# A minibinder against a Roadblock/LAMTOR2 domain

The binder covered a stretch of target helix and its neighboring loops, a surface with a hydrophobic middle and charged ends. The target was a Roadblock/LAMTOR2 domain-containing protein from Nitrososphaerota.

Target sequence: MQKDYLESFCREILANNQSIRFVGIANHLGSLIATVYRRGLVPLMTKEETSQYSIQAVLRAATREDFESKIGRLEYSIGKYEKLIRATVPIIFGNSETKRYYLLLSFDSDSDAISIIDKKVLLYIAKNKDYFI

Starting binder, 75 residues: MRRRRWLREIIAFFVRSSLEFLRDDYRAARRRRSPEGAARAEYDARQIRMVRELRELLERGASDAEVLAAVRAIL

Predicted structure:
Amino acid sequence: MQKDYLESFCREILANNQSIRFVGIANHLGSLIATVYRRGLVPLMTKEETSQYSIQAVLRAATREDFESKIGRLEYSIGKYEKLIRATVPIIFGNSETKRYYLLLSFDSDSDAISIIDKKVLLYIAKNKDYFI
Amino acid sequence: MRRRRWLREIIAFFVRSSLEFLRDDYRAARRRRSPEGAARAEYDARQIRMVRELRELLERGASDAEVLAAVRAIL
Repeated sequence: MQKDYLESFCREILANNQSIRFVGIANHLGSLIATVYRRGLVPLMTKEETSQYSIQAVLRAATREDFESKIGRLEYSIGKYEKLIRATVPIIFGNSETKRYYLLLSFDSDSDAISIIDKKVLLYIAKNKDYFI
Repeated sequence: MRRRRWLREIIAFFVRSSLEFLRDDYRAARRRRSPEGAARAEYDARQIRMVRELRELLERGASDAEVLAAVRAIL
């Protein structure tokens, strides 16, 4: 049930942003609980590699959140690679540690990923809090 | 305080999942019997050692600073 619900959230992000290759949601431990790929895409990584990336991305974000009292809330992080751009966007609306989610994105390597996240993805998350509460 | 407990839980999950993944990847790399497979297996072996060290830190109740340093060395 929650998987299908969260996949609908991911599909809307994907459908409205042609440069996005993949949208996933990880839970508070980094386990992927929803994933959607661009239609016709042959993923560069296996399912197992993608799951491992998800755990690492969430752990990396969690360690960076230690500095939030000094520099503010982590809004997202981006890694630019030769073949794609990846981003991790924390989705945290309350104080419950088990209600922490992480949006994982990948973009075509020539994308304006920062603009897409700032102008579209973050706004969509803010408008759709109910998926995560 | 609850952030410290959650952080330890995610690190523990990372350790288990990484060891399962790395061991499978190591075995697959070794089956290729090629210079590329040998190089990947060597990398995986180094990562396995680092993740095992992190596991030992968790098991003996090492400080947050020690645990985080080990996490950062892997990531």

Structures and binding changes alike came from computation, not laboratory measurement. Each mutant was made by substituting binder residues in the best design so far, then compared with that design.

## 1. Ala73 to Gln

Following this substitution, the binder was predicted to bind about as strongly as before. Neither residue at this helix 3 position made steady contact with the target, and the starting design was retained.

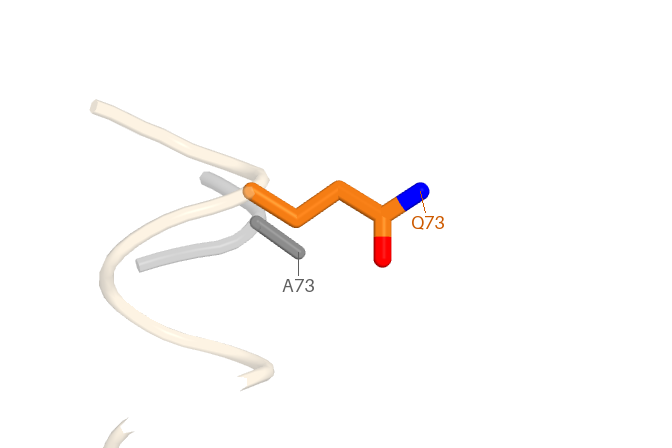
Ala73 to Gln, with the old side chain gray and the new one orange; target residues, blue in close-ups, are too distant to appear here. Throughout, dashed lines are the polar contacts of just the one model drawn; a bond that most other predictions lack is treated as absent in the text.

## 2. Leu75 to Glu

The computed effect was strongly unfavorable. Leucine, at the binder's C-terminus, had rested against target Gln56, Leu59 and Arg60, whereas glutamate only grazed Arg60. A complementary charge apparently could not replace hydrophobic packing.

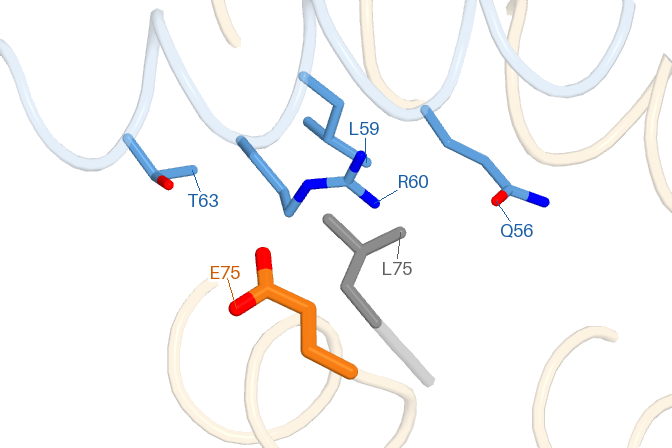
Leu75 to Glu, with target Gln56, Leu59, Arg60 and Thr63.

## 3. Ile10 to Trp and Phe21 to Lys

In the prediction, this pair appeared to compromise binding severely. On helix 1, Ile10 had met target Leu29, Val58 and Leu59, while Phe21 lay across target Glu48, Glu49 and Gln52. The mutant could not be placed reliably, so crowding by tryptophan and loss of the phenyl ring both remained possible causes.

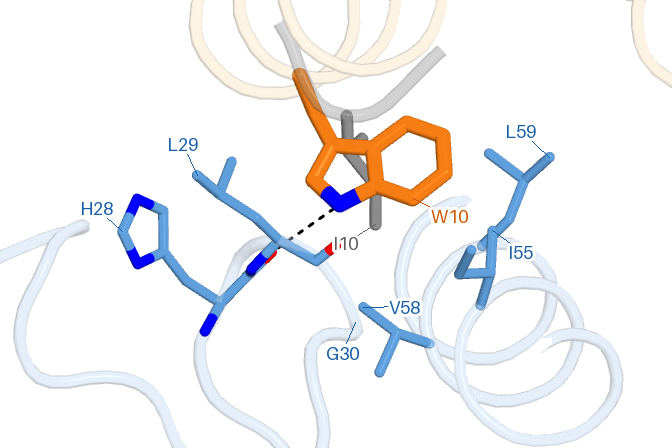
Ile10 to Trp, with target Leu29, Val58 and Leu59.

## 4. Phe14 to Ile and Arg72 to Glu

These substitutions seemed to hurt modelled binding greatly. Phe14, on helix 1, had covered target Ile55, Gln56 and Leu59, while Arg72, on helix 3, only brushed the target. Lost ring packing was the likelier cause, but the substitutions came together and gave no dependable structure.

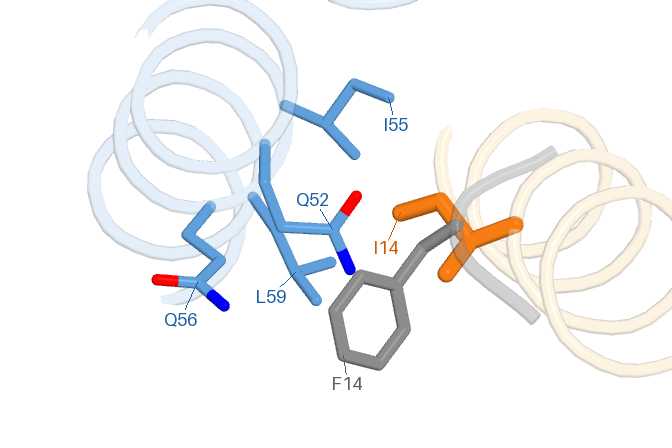
Phe14 to Ile, with target Ile55, Gln56 and Leu59.

## 5. Trp6 to Lys and Arg40 to Asn

Against the best design so far, the computed outcome was sharply negative. Trp6, on helix 1, had hydrogen-bonded to the backbone of target His28 and leaned on its neighbors Ala62, Glu97 and Arg100. Arg40, on helix 2, had skimmed target Glu49. The mutant's placement was uncertain, and neither loss could be singled out.

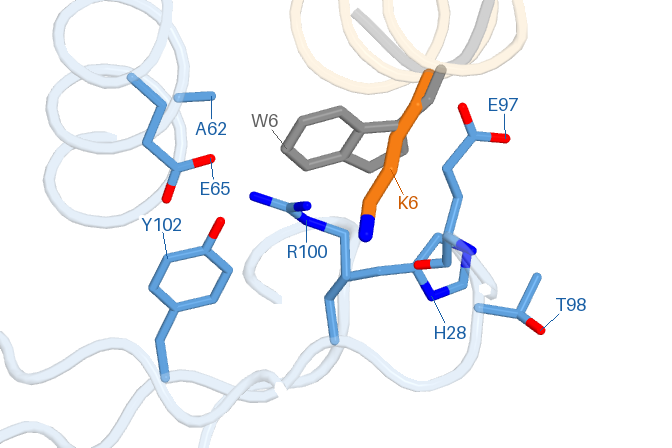
Trp6 to Lys, overlaid on the earlier design's pose, with target His28, Ala62, Glu97 and Arg100.

## 6. Phe13 to Trp and Tyr26 to Arg

After these helix 1 substitutions, predicted binding was about the same, and neither was kept. Tryptophan preserved contact with target Leu29 and Ile55, though not Ser31, suggesting room for a larger ring. Position 26 had no lasting target contact either way.

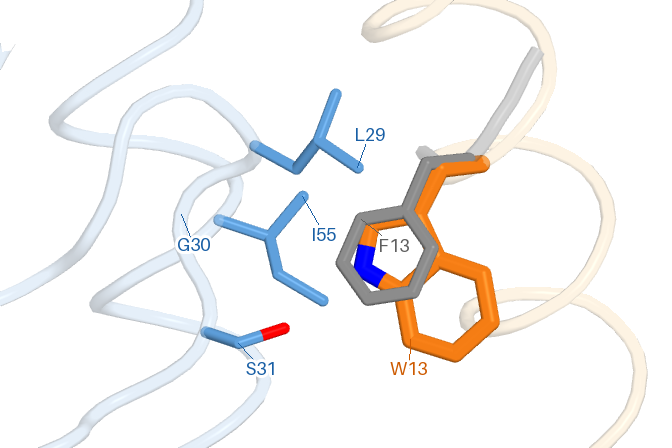
Phe13 to Trp, with target Leu29, Ser31 and Ile55.

## 7. Leu75 to Tyr

The predicted effect was highly unfavorable. Tyrosine met target Gln56, Leu59 and Arg60, as leucine had, so the contacts did not explain the drop. A flat ring may have fitted less well than a branched chain.

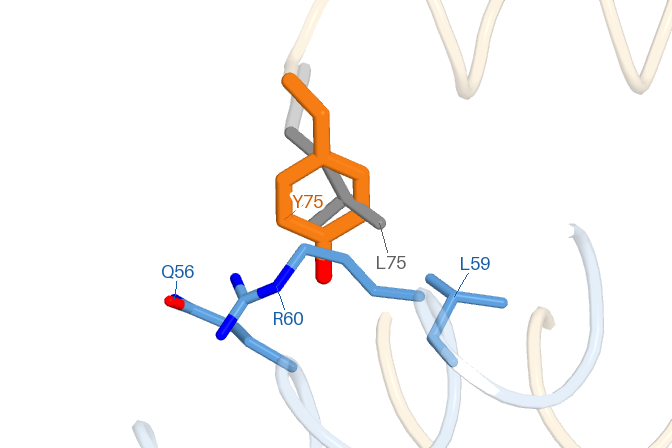
Leu75 to Tyr, with target Gln56, Leu59 and Arg60.

## 8. Leu7 to Val and Arg40 to His

As modelled, the pair appeared to weaken binding. On helix 1, the shorter valine still grazed target Ala62 but no longer Leu59, and histidine lost the faint contact with target Glu49. New packing between binder Leu68 and target Thr63 apparently did not compensate.

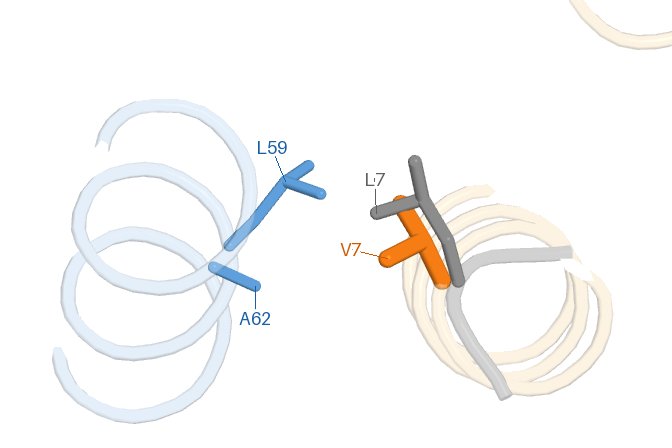
Leu7 to Val, with target Leu59 and Ala62.

## 9. Phe21 to Tyr and Leu75 to Phe

This combination seemed to hurt predicted binding. Both positions kept their target partners, leaving the cause unclear. Either the added hydroxyl at 21 or the bulkier ring at 75 could have been responsible.

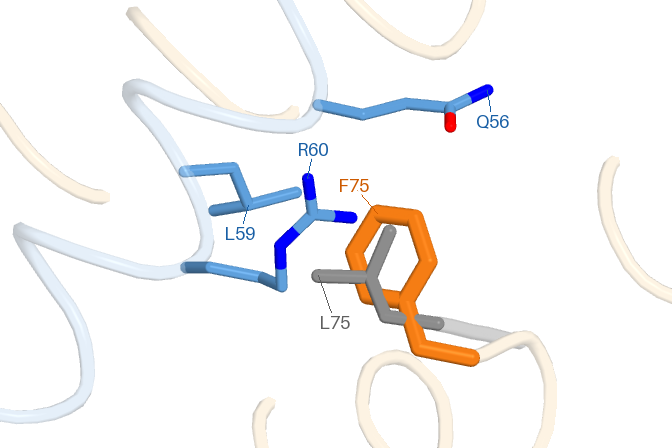
Leu75 to Phe, with target Gln56, Leu59 and Arg60.

## 10. Arg2 to Ser

The computed comparison was positive for binding, and this mutant became the best design so far. At the start of helix 1, both residues only brushed target Glu97, but binder Met1 now settled against target Thr98. The smaller side chain may have let the N-terminus sit more comfortably.

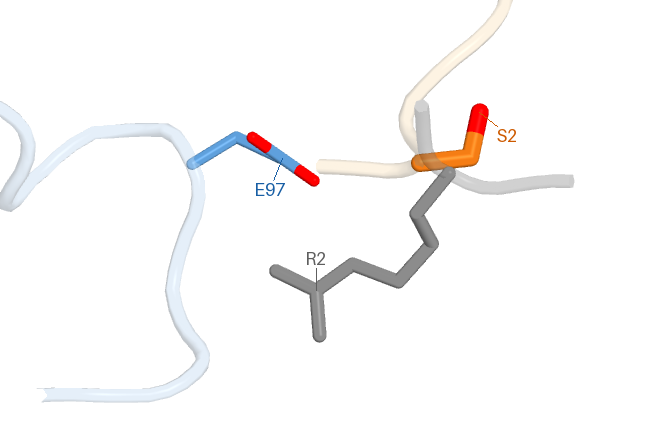
Arg2 to Ser, with target Glu97.

## 11. Ile10 to Lys

Following this substitution, the Ser2 design was predicted to bind far more weakly. Lysine left target Leu29, Val58 and Leu59 for Ala62, a hydrogen bond to the His28 backbone and a salt bridge with Glu97. Binder Trp6 lost its hold on target His28, as did binder Met1 on target Thr98. The new polar bonds apparently could not repay these losses.

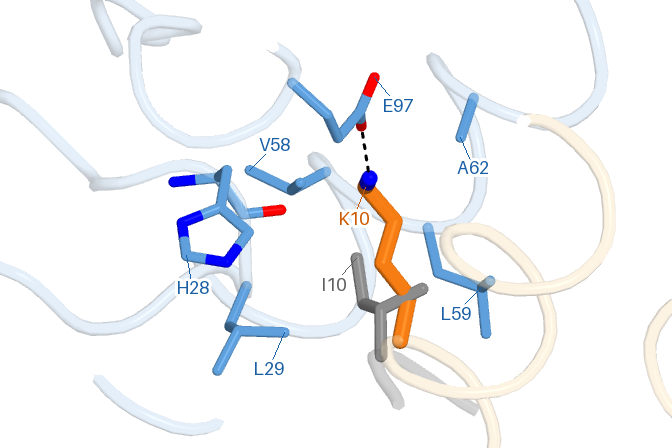
Ile10 to Lys, with target His28, Leu29, Leu59 and Glu97.

## 12. Glu9 to Tyr

The modelled effect on binding was unfavorable. Both side chains at this helix 1 position lay against target Leu29, so the contacts offered no explanation.

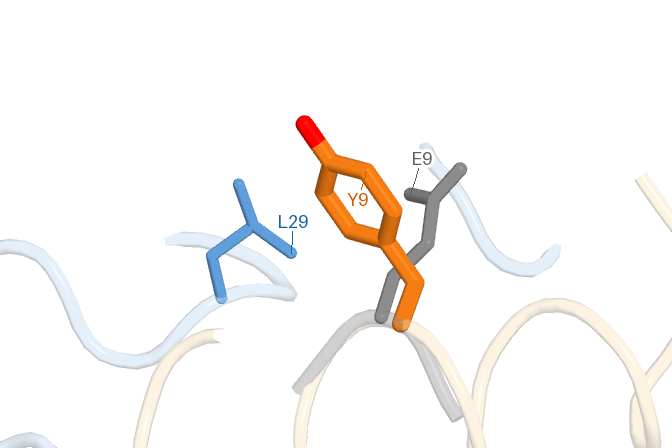
Glu9 to Tyr, with target Leu29.

## 13. Phe14 to Val

This substitution appeared to compromise predicted binding severely, and no trustworthy bound arrangement emerged. Valine was probably too small to span target Ile55, Gln56 and Leu59. This isolated position 14 and agreed with the earlier isoleucine mutant.

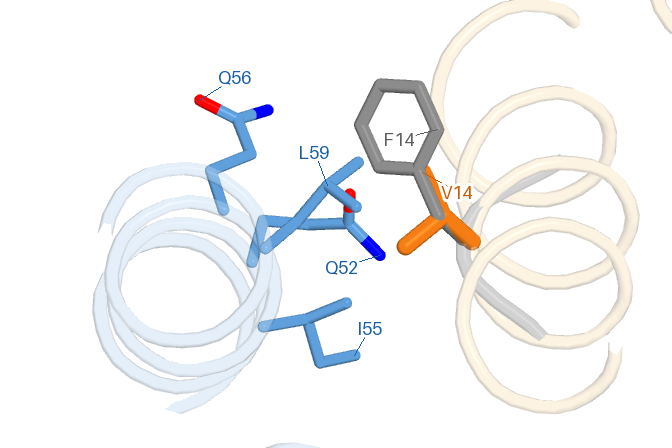
Phe14 to Val, with target Ile55, Gln56 and Leu59.

## 14. Met1 to Ser and Trp6 to Arg

Together these seemed to help computed binding, and both were carried forward. Arg6 gave up the hydrogen bond to target His28 but formed salt bridges with target Glu65 and Glu97, despite lying against the like-charged Arg100. Binder position 1 lost contact with target Thr98. Binder Arg3 lost its bonds to target Ala62 and Glu65 but also its closeness to target Arg100. Pairing with both glutamates plausibly explained the gain, though neither substitution was tested alone.

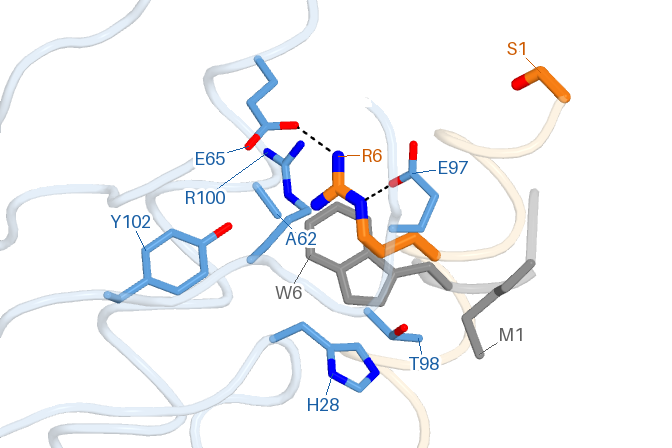
Trp6 to Arg and Met1 to Ser, with target Glu65, Glu97, Thr98 and Arg100.

## 15. Ser2 to Ala

Compared with the best design so far, predicted binding was essentially flat, so serine stayed. Both residues nestled against target Glu97, suggesting that the hydroxyl contributed little.

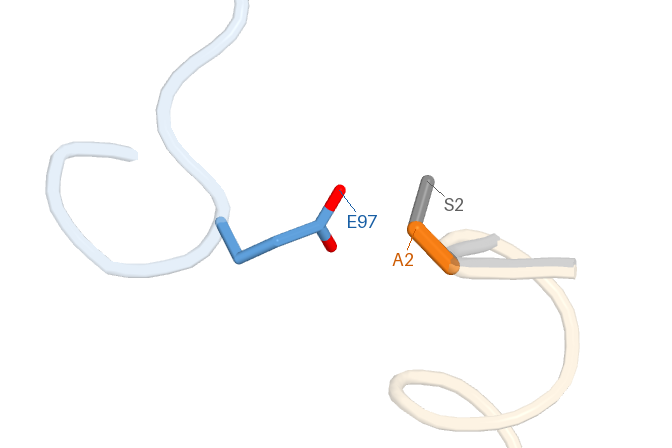
Ser2 to Ala, with target Glu97.

## 16. Ile10 to Phe

With this substitution, the binder was expected to bind much more weakly. The ring reached target Val58 as well as Leu29 and Leu59. However, binder Arg6 lost contact with target Arg100 and ceded target Glu65 to binder Arg3, while binder Phe13 left target Ser31. The extra bulk may have unsettled its neighbors.

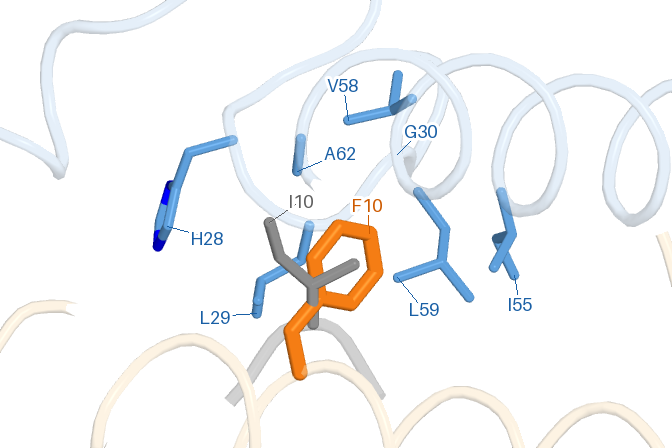
Ile10 to Phe, with target Leu29, Val58 and Leu59.

## 17. Arg3 to Lys and Arg6 to Asn

The computed effect of this helix 1 pair was unfavorable. Lys3 lost the salt bridge to target Asp66 and only skimmed Glu65. Asn6 hydrogen-bonded to target Glu97 but lost both salt bridges. Poorer charge pairing at either position could have explained the decline.

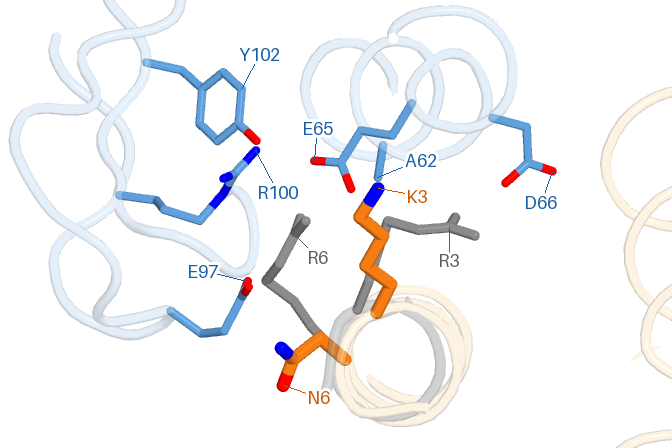
Arg6 to Asn and Arg3 to Lys, with target Glu65, Asp66 and Glu97.

## 18. Phe21 to Thr

In the prediction, threonine appeared to weaken binding greatly. The ring had stretched over target Glu48, Glu49 and Gln52, whereas threonine scarcely reached Gln52. The carbon portions of those polar side chains probably offered a useful packing surface.

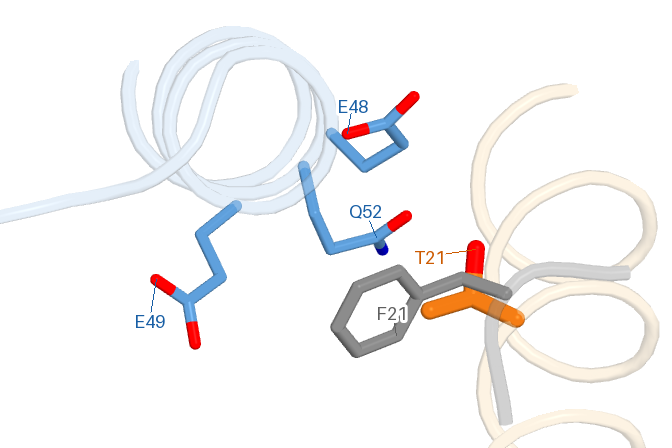
Phe21 to Thr, with target Glu48, Glu49 and Gln52.

## What the target wanted from a binder

The best design overall was mutant 14, which combined Met1 to Ser, Arg2 to Ser and Trp6 to Arg. It was predicted to bind far better than the starting design, with a confidently modelled interface.

Final sequence: SSRRRRLREIIAFFVRSSLEFLRDDYRAARRRRSPEGAARAEYDARQIRMVRELRELLERGASDAEVLAAVRAIL

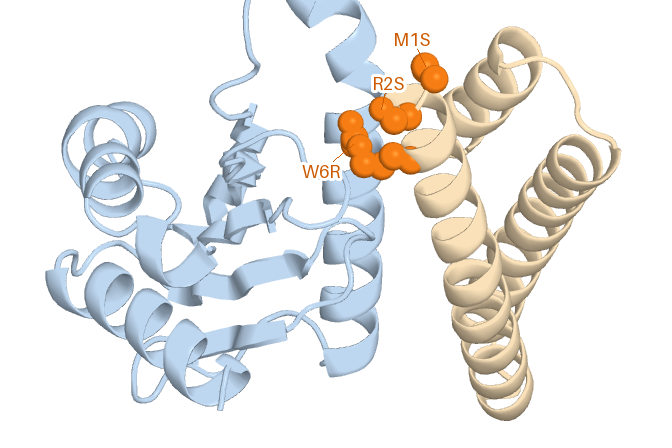
The final complex, with the target pale blue, the binder pale orange and the substituted side chains as orange spheres.

The predictions favored a closely fitted hydrophobic face: isoleucine at binder position 10, phenylalanine at 14 and leucine at 75, all converging on target Leu59, with another phenylalanine at 21. Position 13 appeared to accept either phenylalanine or tryptophan. Near the N-terminus, they favored a small residue at 2 and, on the evidence of paired substitutions, arginines at 3 and 6 facing target Glu65, Asp66 and Glu97. Binder Ser17 and Ser18 hydrogen-bonded to target Gln52, and binder Arg40 paired with target Glu49, but their individual contributions were untested.

The predictions argued against shrinking the rings at 14 and 21, and against charged or aromatic residues at 10 and 75, even where the replacement kept or added contacts.